# A minibinder against a Streptomyces TetR/AcrR family protein

We started with a 79-residue helical minibinder against a TetR/AcrR family transcriptional regulator C-terminal domain-containing protein from an unclassified Streptomyces.

Target: MAQAVASFTRPTASPHAMRYTEWVLHTLAGTGLPPYTKLHIHLTIFAHVQGLAMAEDMETQARQDTGLSAAEWMVRNEPQFDAISASGDYPLLNSRFEHEEFELDLDELFEFGLRRTLDGIAVMIGETSA

Starting binder: SSLFRRLVRRVQEQIDVDEALRLIVAYRAALEANENGELSDEDFDEFVDLLQAKYDAIQAGDEAEVARIDAEIDEIVDR

The two are predicted to dock like this:
């Protein structure tokens, strides 16, 4: 079943989602930010969390469908990537895979994105609250 | 392990950001888990009540209460 993914312009009317949004406004009340900006903070955090959840769901489904971990899938598909790389059309991408073991860790990706996002929001809050 | 468990642990342990932002991320993670069926309505309500209590304890500077609440959060996360 296709889950109704919450759209930024068509939010799900649910008590838990409303409670979360109210709580965001409550915890940011002392910042001096306009309510619209507080909603942008909420939606930015929502997009990051939802994007990771979707990536995890896709990985779970791919593992069930193939019987392979992501690392095993990359090894199995290495000849196909090598064939494309032989064209020379992708020199930046090619040099990355030739010189590094590549393994995307979704936890590391999430941590990277979350840290950058929250640091940026904190800077904005500091500029306004100061 | 579930996305909910990993997100809550990560924001509690290693993110050096405004305390309110960390709690907002944890709340959003719980909401996501509840919406996808991984976290029951009862456990969701208990978890978010703990987040509010943690926010209040942080504002009061009550480090012992924060530690006690974190242990309760860990229990829910580890269920």

All structures here were modelled, and all effects on binding were computed from those models rather than measured.

The binder's second helix lay along a largely hydrophobic target surface, including Tyr20, Trp23, Ile45, Val49 and Leu118. Its first helix reached the target's acidic Glu56 and Asp107, while its third faced target His16, Arg19 and Trp23. Each variant was compared with the best so far, the working design.

## Around target Arg19 and Trp23

We began with Q52E, where the binder's glutamine had hydrogen-bonded to target Trp23. Predicted affinity increased sharply, and this became the working design. The glutamate still lay against Trp23 and formed a salt bridge with target Arg19, the likely source of the gain.

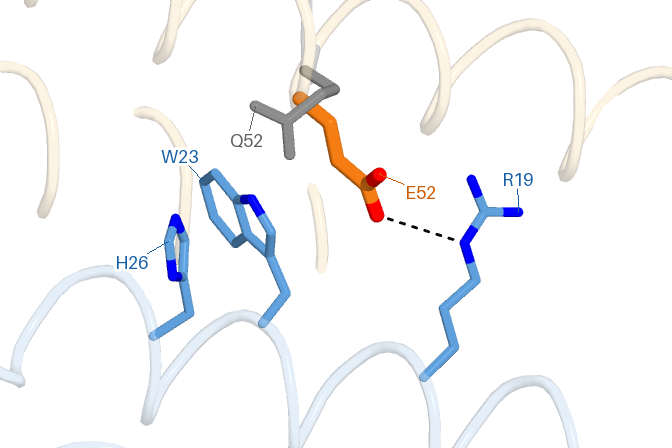
Q52E beside target Arg19, Trp23 and His26, with the old side chain gray, the new one orange and target residues blue. Each close-up shows one of several predicted models, with close polar atoms joined by dashes; the text counts only contacts that most of the models share.

Next came I24F/Y27F/N36R/E52K. Binder Ile24 and Tyr27 had packed against target Tyr20 and Trp23, Tyr27 and Glu52 had bonded to target Arg19, and Asn36 had hardly made contact. The variant ranked worse. Although the new Arg36 paired with target Asp57, Phe27 lacked the hydrogen-bonding hydroxyl and Lys52 put a positive charge near Arg19, both plausible costs.

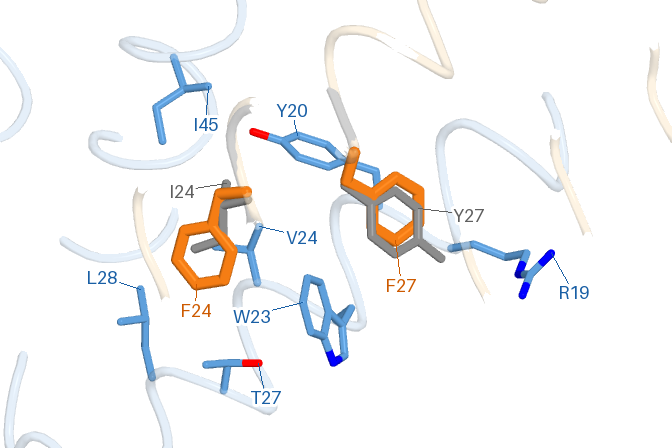
I24F and Y27F with target Arg19, Tyr20, Trp23 and Ile45.

## The central helix and its approach

In V25P/E35G, the binder's valine had rested on target Ile45, Leu114 and Leu118, while the glutamate had been peripheral. Predicted affinity decreased steeply. The complex could not be modelled with confidence, perhaps because proline and glycine both tend to destabilize helices.

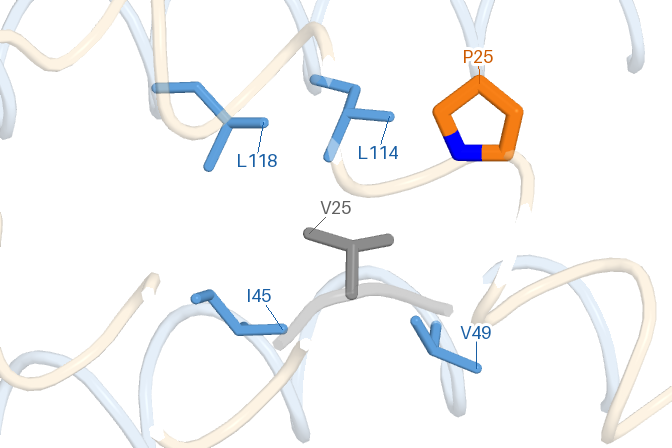
V25P overlaid on the working design's pose, near target Ile45, Val49, Leu114 and Leu118.

I15P/A29V changed a binder loop residue touching target Leu114 and an alanine just brushing target Val49. This pair ranked better and was carried forward. Val29 now packed against Val49, binder Val11 gained target Phe110, and Pro15 only grazed the target. Fuller hydrophobic packing may explain the result, though neither substitution was tried alone.

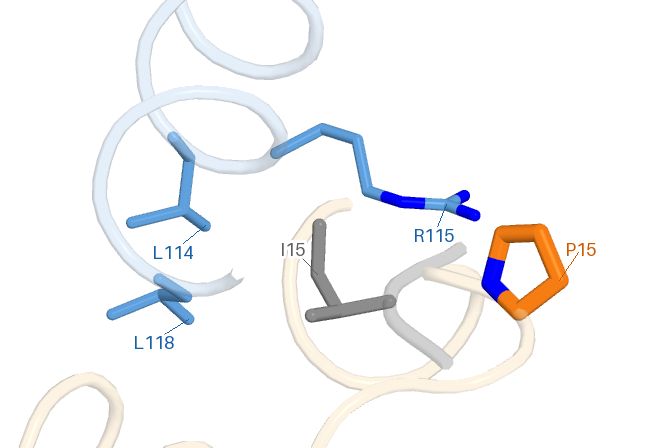
I15P near target Leu114, Arg115 and Leu118.

E35D shortened a binder side chain that had skimmed the target's N-terminal region. Predicted affinity was essentially unchanged, so glutamate stayed. The aspartate made no lasting contact, suggesting that this position contributed little.

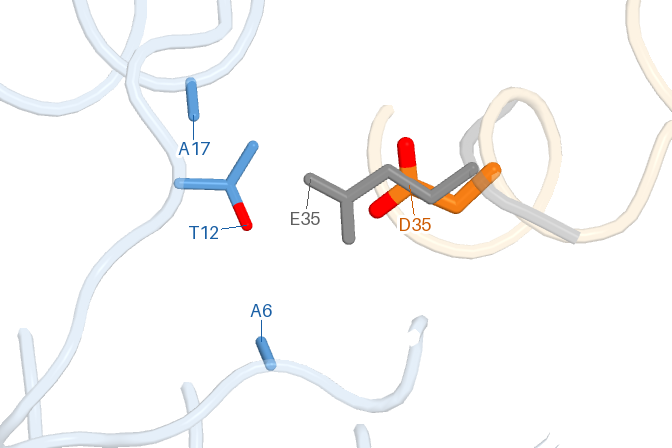
E35D near target Ala6, Thr12 and Ala17.

With V29H, we revisited the binder valine sitting on target Val49. The variant ranked far worse. Histidine still reached Val49, but contacts with target Ile45, Leu52 and Ala122 were lost elsewhere. A larger, polar ring probably fitted poorly here and disturbed the neighboring packing.

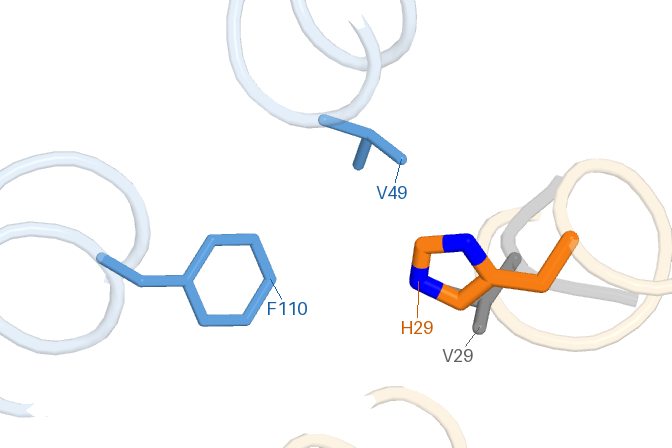
V29H with target Val49 and Phe110.

L31A trimmed the binder leucine that had covered target His16, Ala17 and Tyr20. Predicted affinity decreased greatly. Alanine held none of these contacts, and binder Leu21 and Ile24 also lost some packing, so the leucine apparently helped seat the whole helix.

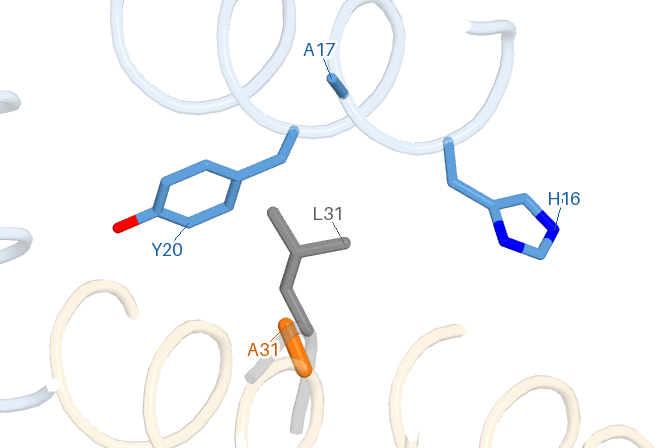
L31A facing target His16, Ala17 and Tyr20.

Q14L/D16E/R28Q/Q59E combined four substitutions. Binder Gln14 had touched target Leu114 and hydrogen-bonded to the backbone of Glu111, and binder Arg28 had lain against target Tyr20, Ile45, Phe46 and Val49. The other two had little or no contact. The combination ranked better and became the working design. Leu14 packed on Glu111 and Leu114, while Gln28 kept the arginine's partners and added a hydrogen bond to Tyr20. Either could have helped in these largely nonpolar surroundings.

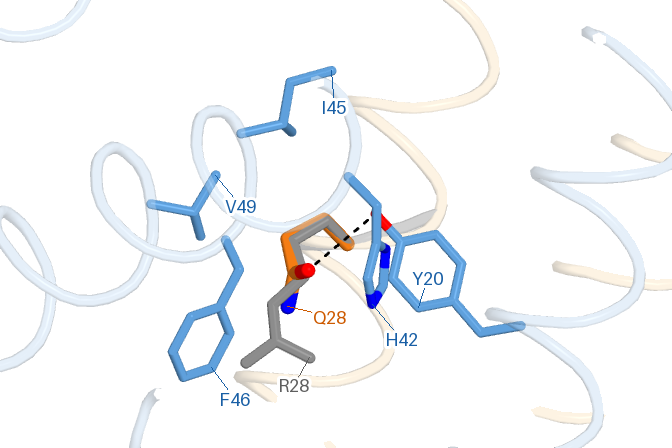
R28Q among target Tyr20, Ile45, Phe46 and Val49.

## Around target His16 and Tyr20

L31H put a polar ring in place of the binder leucine spanning target His16, Ala17 and Tyr20. Predicted affinity decreased. Histidine touched only His16, and binder Ile24 lost Tyr20. Together with the alanine result, this suggested a need for both reach and hydrophobicity.

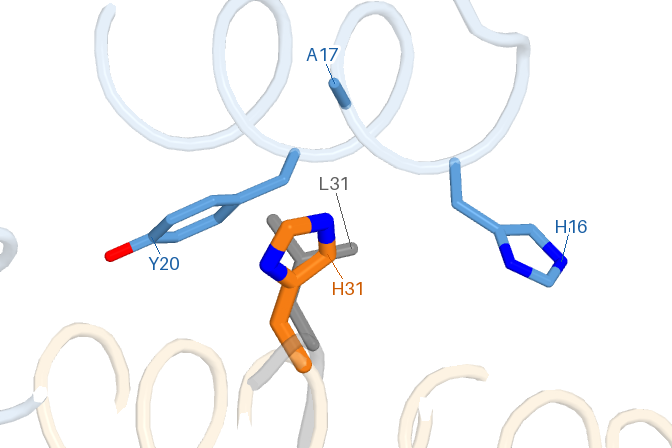
L31H beside target His16, Ala17 and Tyr20.

Y27A/F44W altered two binder aromatics: the tyrosine had hydrogen-bonded to target Arg19 and packed on Tyr20 and Trp23, and the phenylalanine had touched target His16. This variant ranked far worse. Ala27 retained only Tyr20, and although Trp44 reached both His16 and Arg19, binder Asp45 lost its hydrogen bond to His16. Removing the tyrosine was a likely, but not isolated, cause.

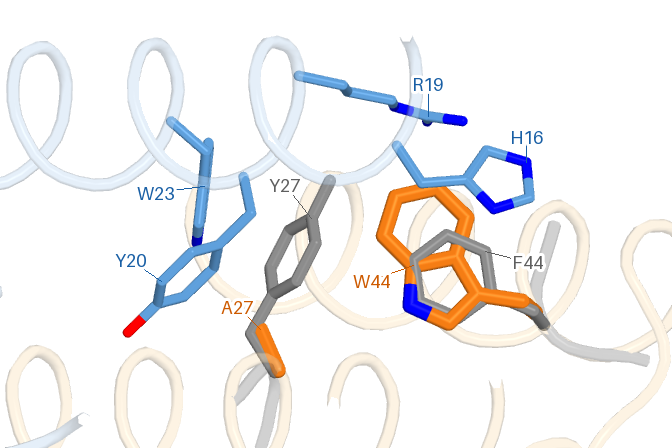
Y27A and F44W with target His16, Arg19, Tyr20 and Trp23.

## The charged edges and the first helix

In R10Q/E32R/D49N/E52W, binder Arg10 had formed a salt bridge with target Glu111, Glu32 had touched target Val49 and Ala53, and Asp49 and Glu52 had both paired with target Arg19. Predicted affinity decreased. Gln10, Arg32 and Asn49 each made a hydrogen bond and Trp52 packed broadly, but those salt bridges were gone. Losing the acids around Arg19 may have mattered most.

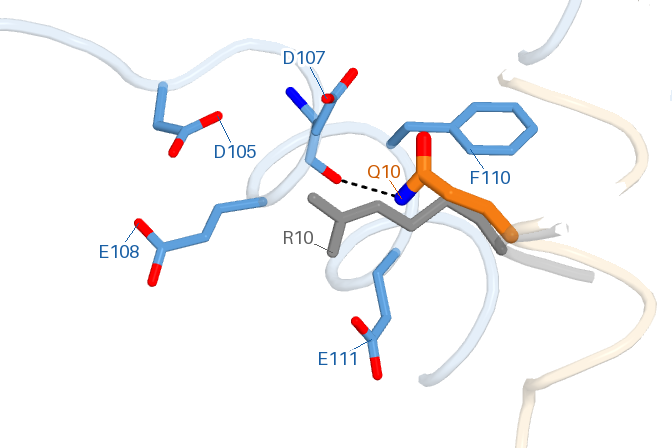
R10Q near target Asp107, Phe110 and Glu111.

L3P/F44L replaced the binder residues touching target Ala53 and His16, respectively. The pair ranked worse. Pro3 had no stable contact, and while Leu44 kept His16, binder Asn34 lost its bond to that histidine and binder Asp45 its salt bridge to Arg19. Both ends of the interface seemed to loosen.

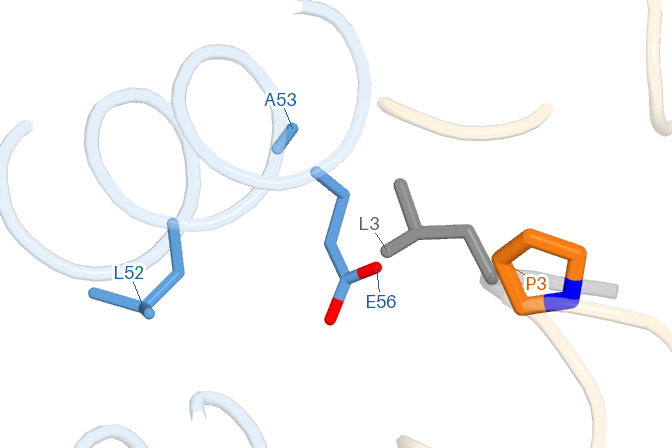
L3P near target Leu52, Ala53 and Glu56.

Then came L3F/R10K/V11K/D18F. Binder Leu3 had touched target Ala53, Arg10 and Val11 had shared target Phe110, and Asp18 had grazed target Ala122. A large decrease in predicted affinity followed. Positions 3, 10 and 11 all lost steady contact, as did binder Leu14 with target Glu111 and Leu114. The first helix and its loop had probably pulled away.

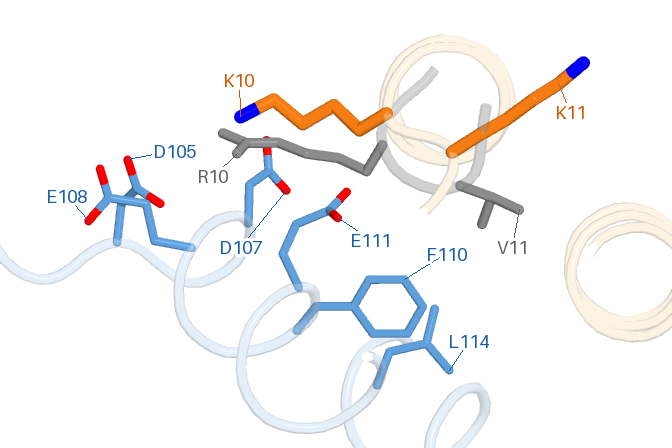
R10K and V11K near target Asp107, Phe110, Glu111 and Leu114.

R10V/Q28K replaced the binder arginine paired with target Glu111 and the glutamine hydrogen-bonded to target Tyr20. It ranked about level and was not adopted. Both bonds disappeared, yet Val10 still packed on target Phe110 and Glu111, and Lys28 on Tyr20, Phe46 and Val49. Packing may have counted for more than either bond.

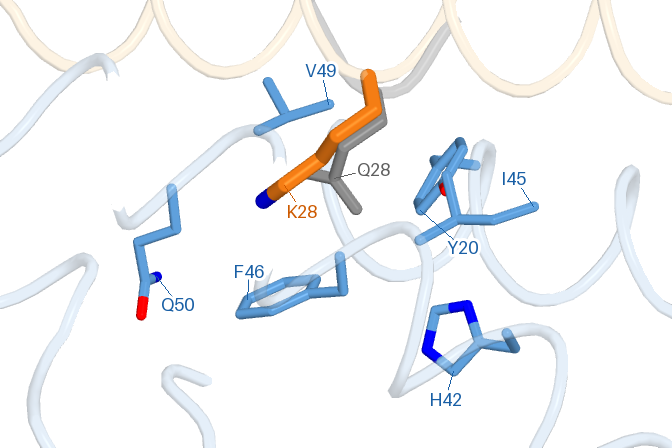
Q28K with target Tyr20, Ile45, Phe46 and Val49.

In R6E/L14E, binder Arg6 had formed salt bridges with target Glu56 and Asp107, and Leu14 had rested on target Glu111 and Leu114. Predicted affinity decreased markedly. The new glutamates sat near Asp107 and Glu111, respectively, and repulsion presumably outweighed a new salt bridge from Glu14 to target Arg115.

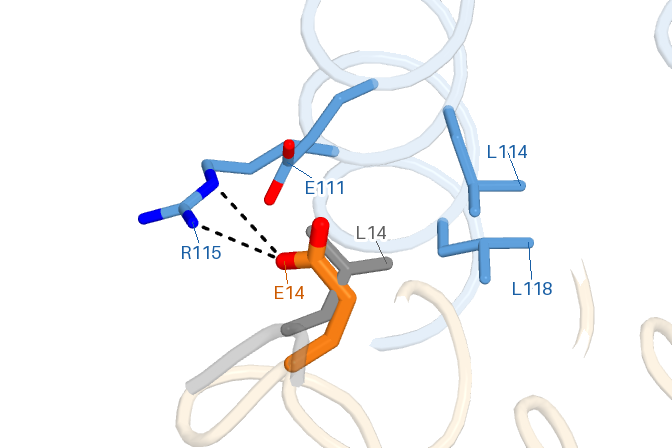
L14E near target Glu111, Leu114 and Arg115.

## Around target Val49

L7I/E32K changed a binder leucine on target Leu52 and Phe110 and a glutamate on target Val49 and Ala53. The ranking hardly moved, and the working design stayed. Both replacements kept those partners, and Lys32 hydrogen-bonded to target Gln50. Lost packing by binder Leu3, Arg10 and Val11 may have offset any gain.

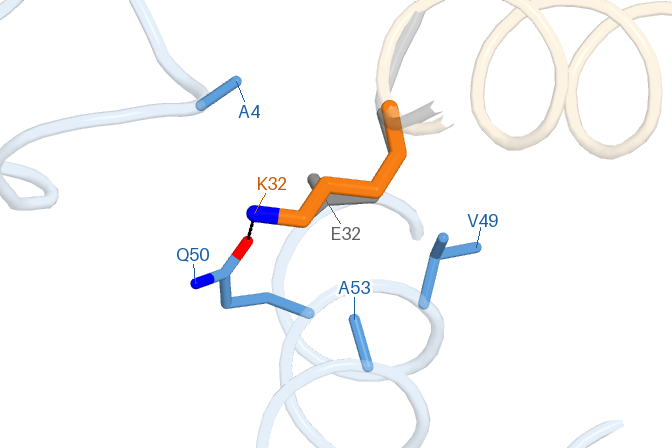
E32K with target Val49, Gln50 and Ala53.

V25F/Q28V enlarged the binder valine on target Ile45, Leu114 and Leu118 and replaced the glutamine bonded to target Tyr20. It ranked far worse. Phe25 traded Leu118 for Val49, while Val28 kept its packing without the hydrogen bond. Since lysine had been tolerated without that bond, crowding by phenylalanine was a reasonable suspect, though valine might also have been too short.

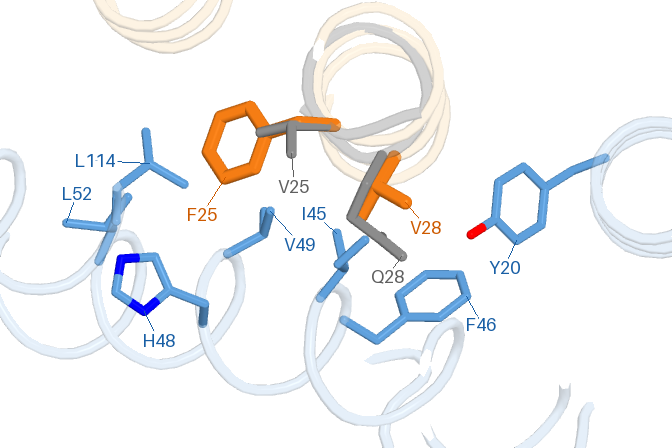
Q28V and V25F among target Tyr20, Ile45, Phe46, Val49 and Leu114.

## What this target wants

The best design carried Q14L/I15P/D16E/R28Q/A29V/Q52E/Q59E. It ranked far better than the start, with a confidently predicted interface.

Final binder: SSLFRRLVRRVQELPEVDEALRLIVAYQVALEANENGELSDEDFDEFVDLLEAKYDAIEAGDEAEVARIDAEIDEIVDR

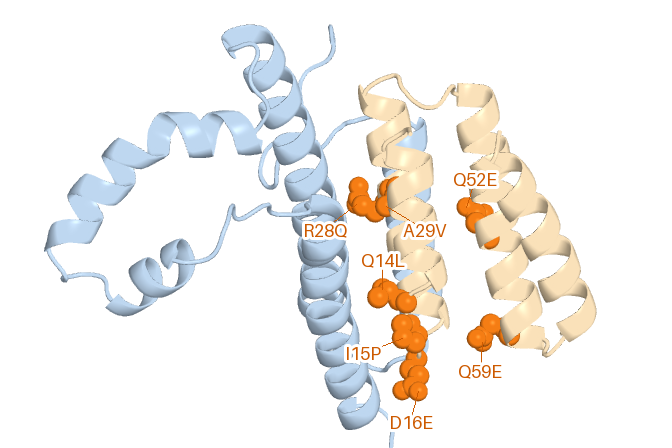
The final complex, with the target pale blue, the binder pale orange and side chains differing from the start as orange spheres.

The predictions favored an intact central helix with well-fitted hydrophobic residues: binder Val25 against target Ile45, Leu114 and Leu118, Val29 against target Val49, and Leu31 across target His16, Ala17 and Tyr20. Binder Tyr27 supplied both an aromatic ring and a hydroxyl, while position 28 accepted long side chains that packed along target Tyr20 and Phe46.

They also favored complementary charges, with acids facing target Arg19, most clearly binder Glu52, and binder Arg6 facing target Glu56 and Asp107. Nearby, binder Val11 and Leu14 offered nonpolar contact to target Phe110 and Leu114. Binder positions 10, 32 and 35 appeared more tolerant.

The predictions argued against shrinking Leu31 or placing histidine at binder positions 29 or 31. Less certainly, because these came in combinations, they disfavored like charges across the interface, proline or phenylalanine at position 25, and removing the ring of Tyr27.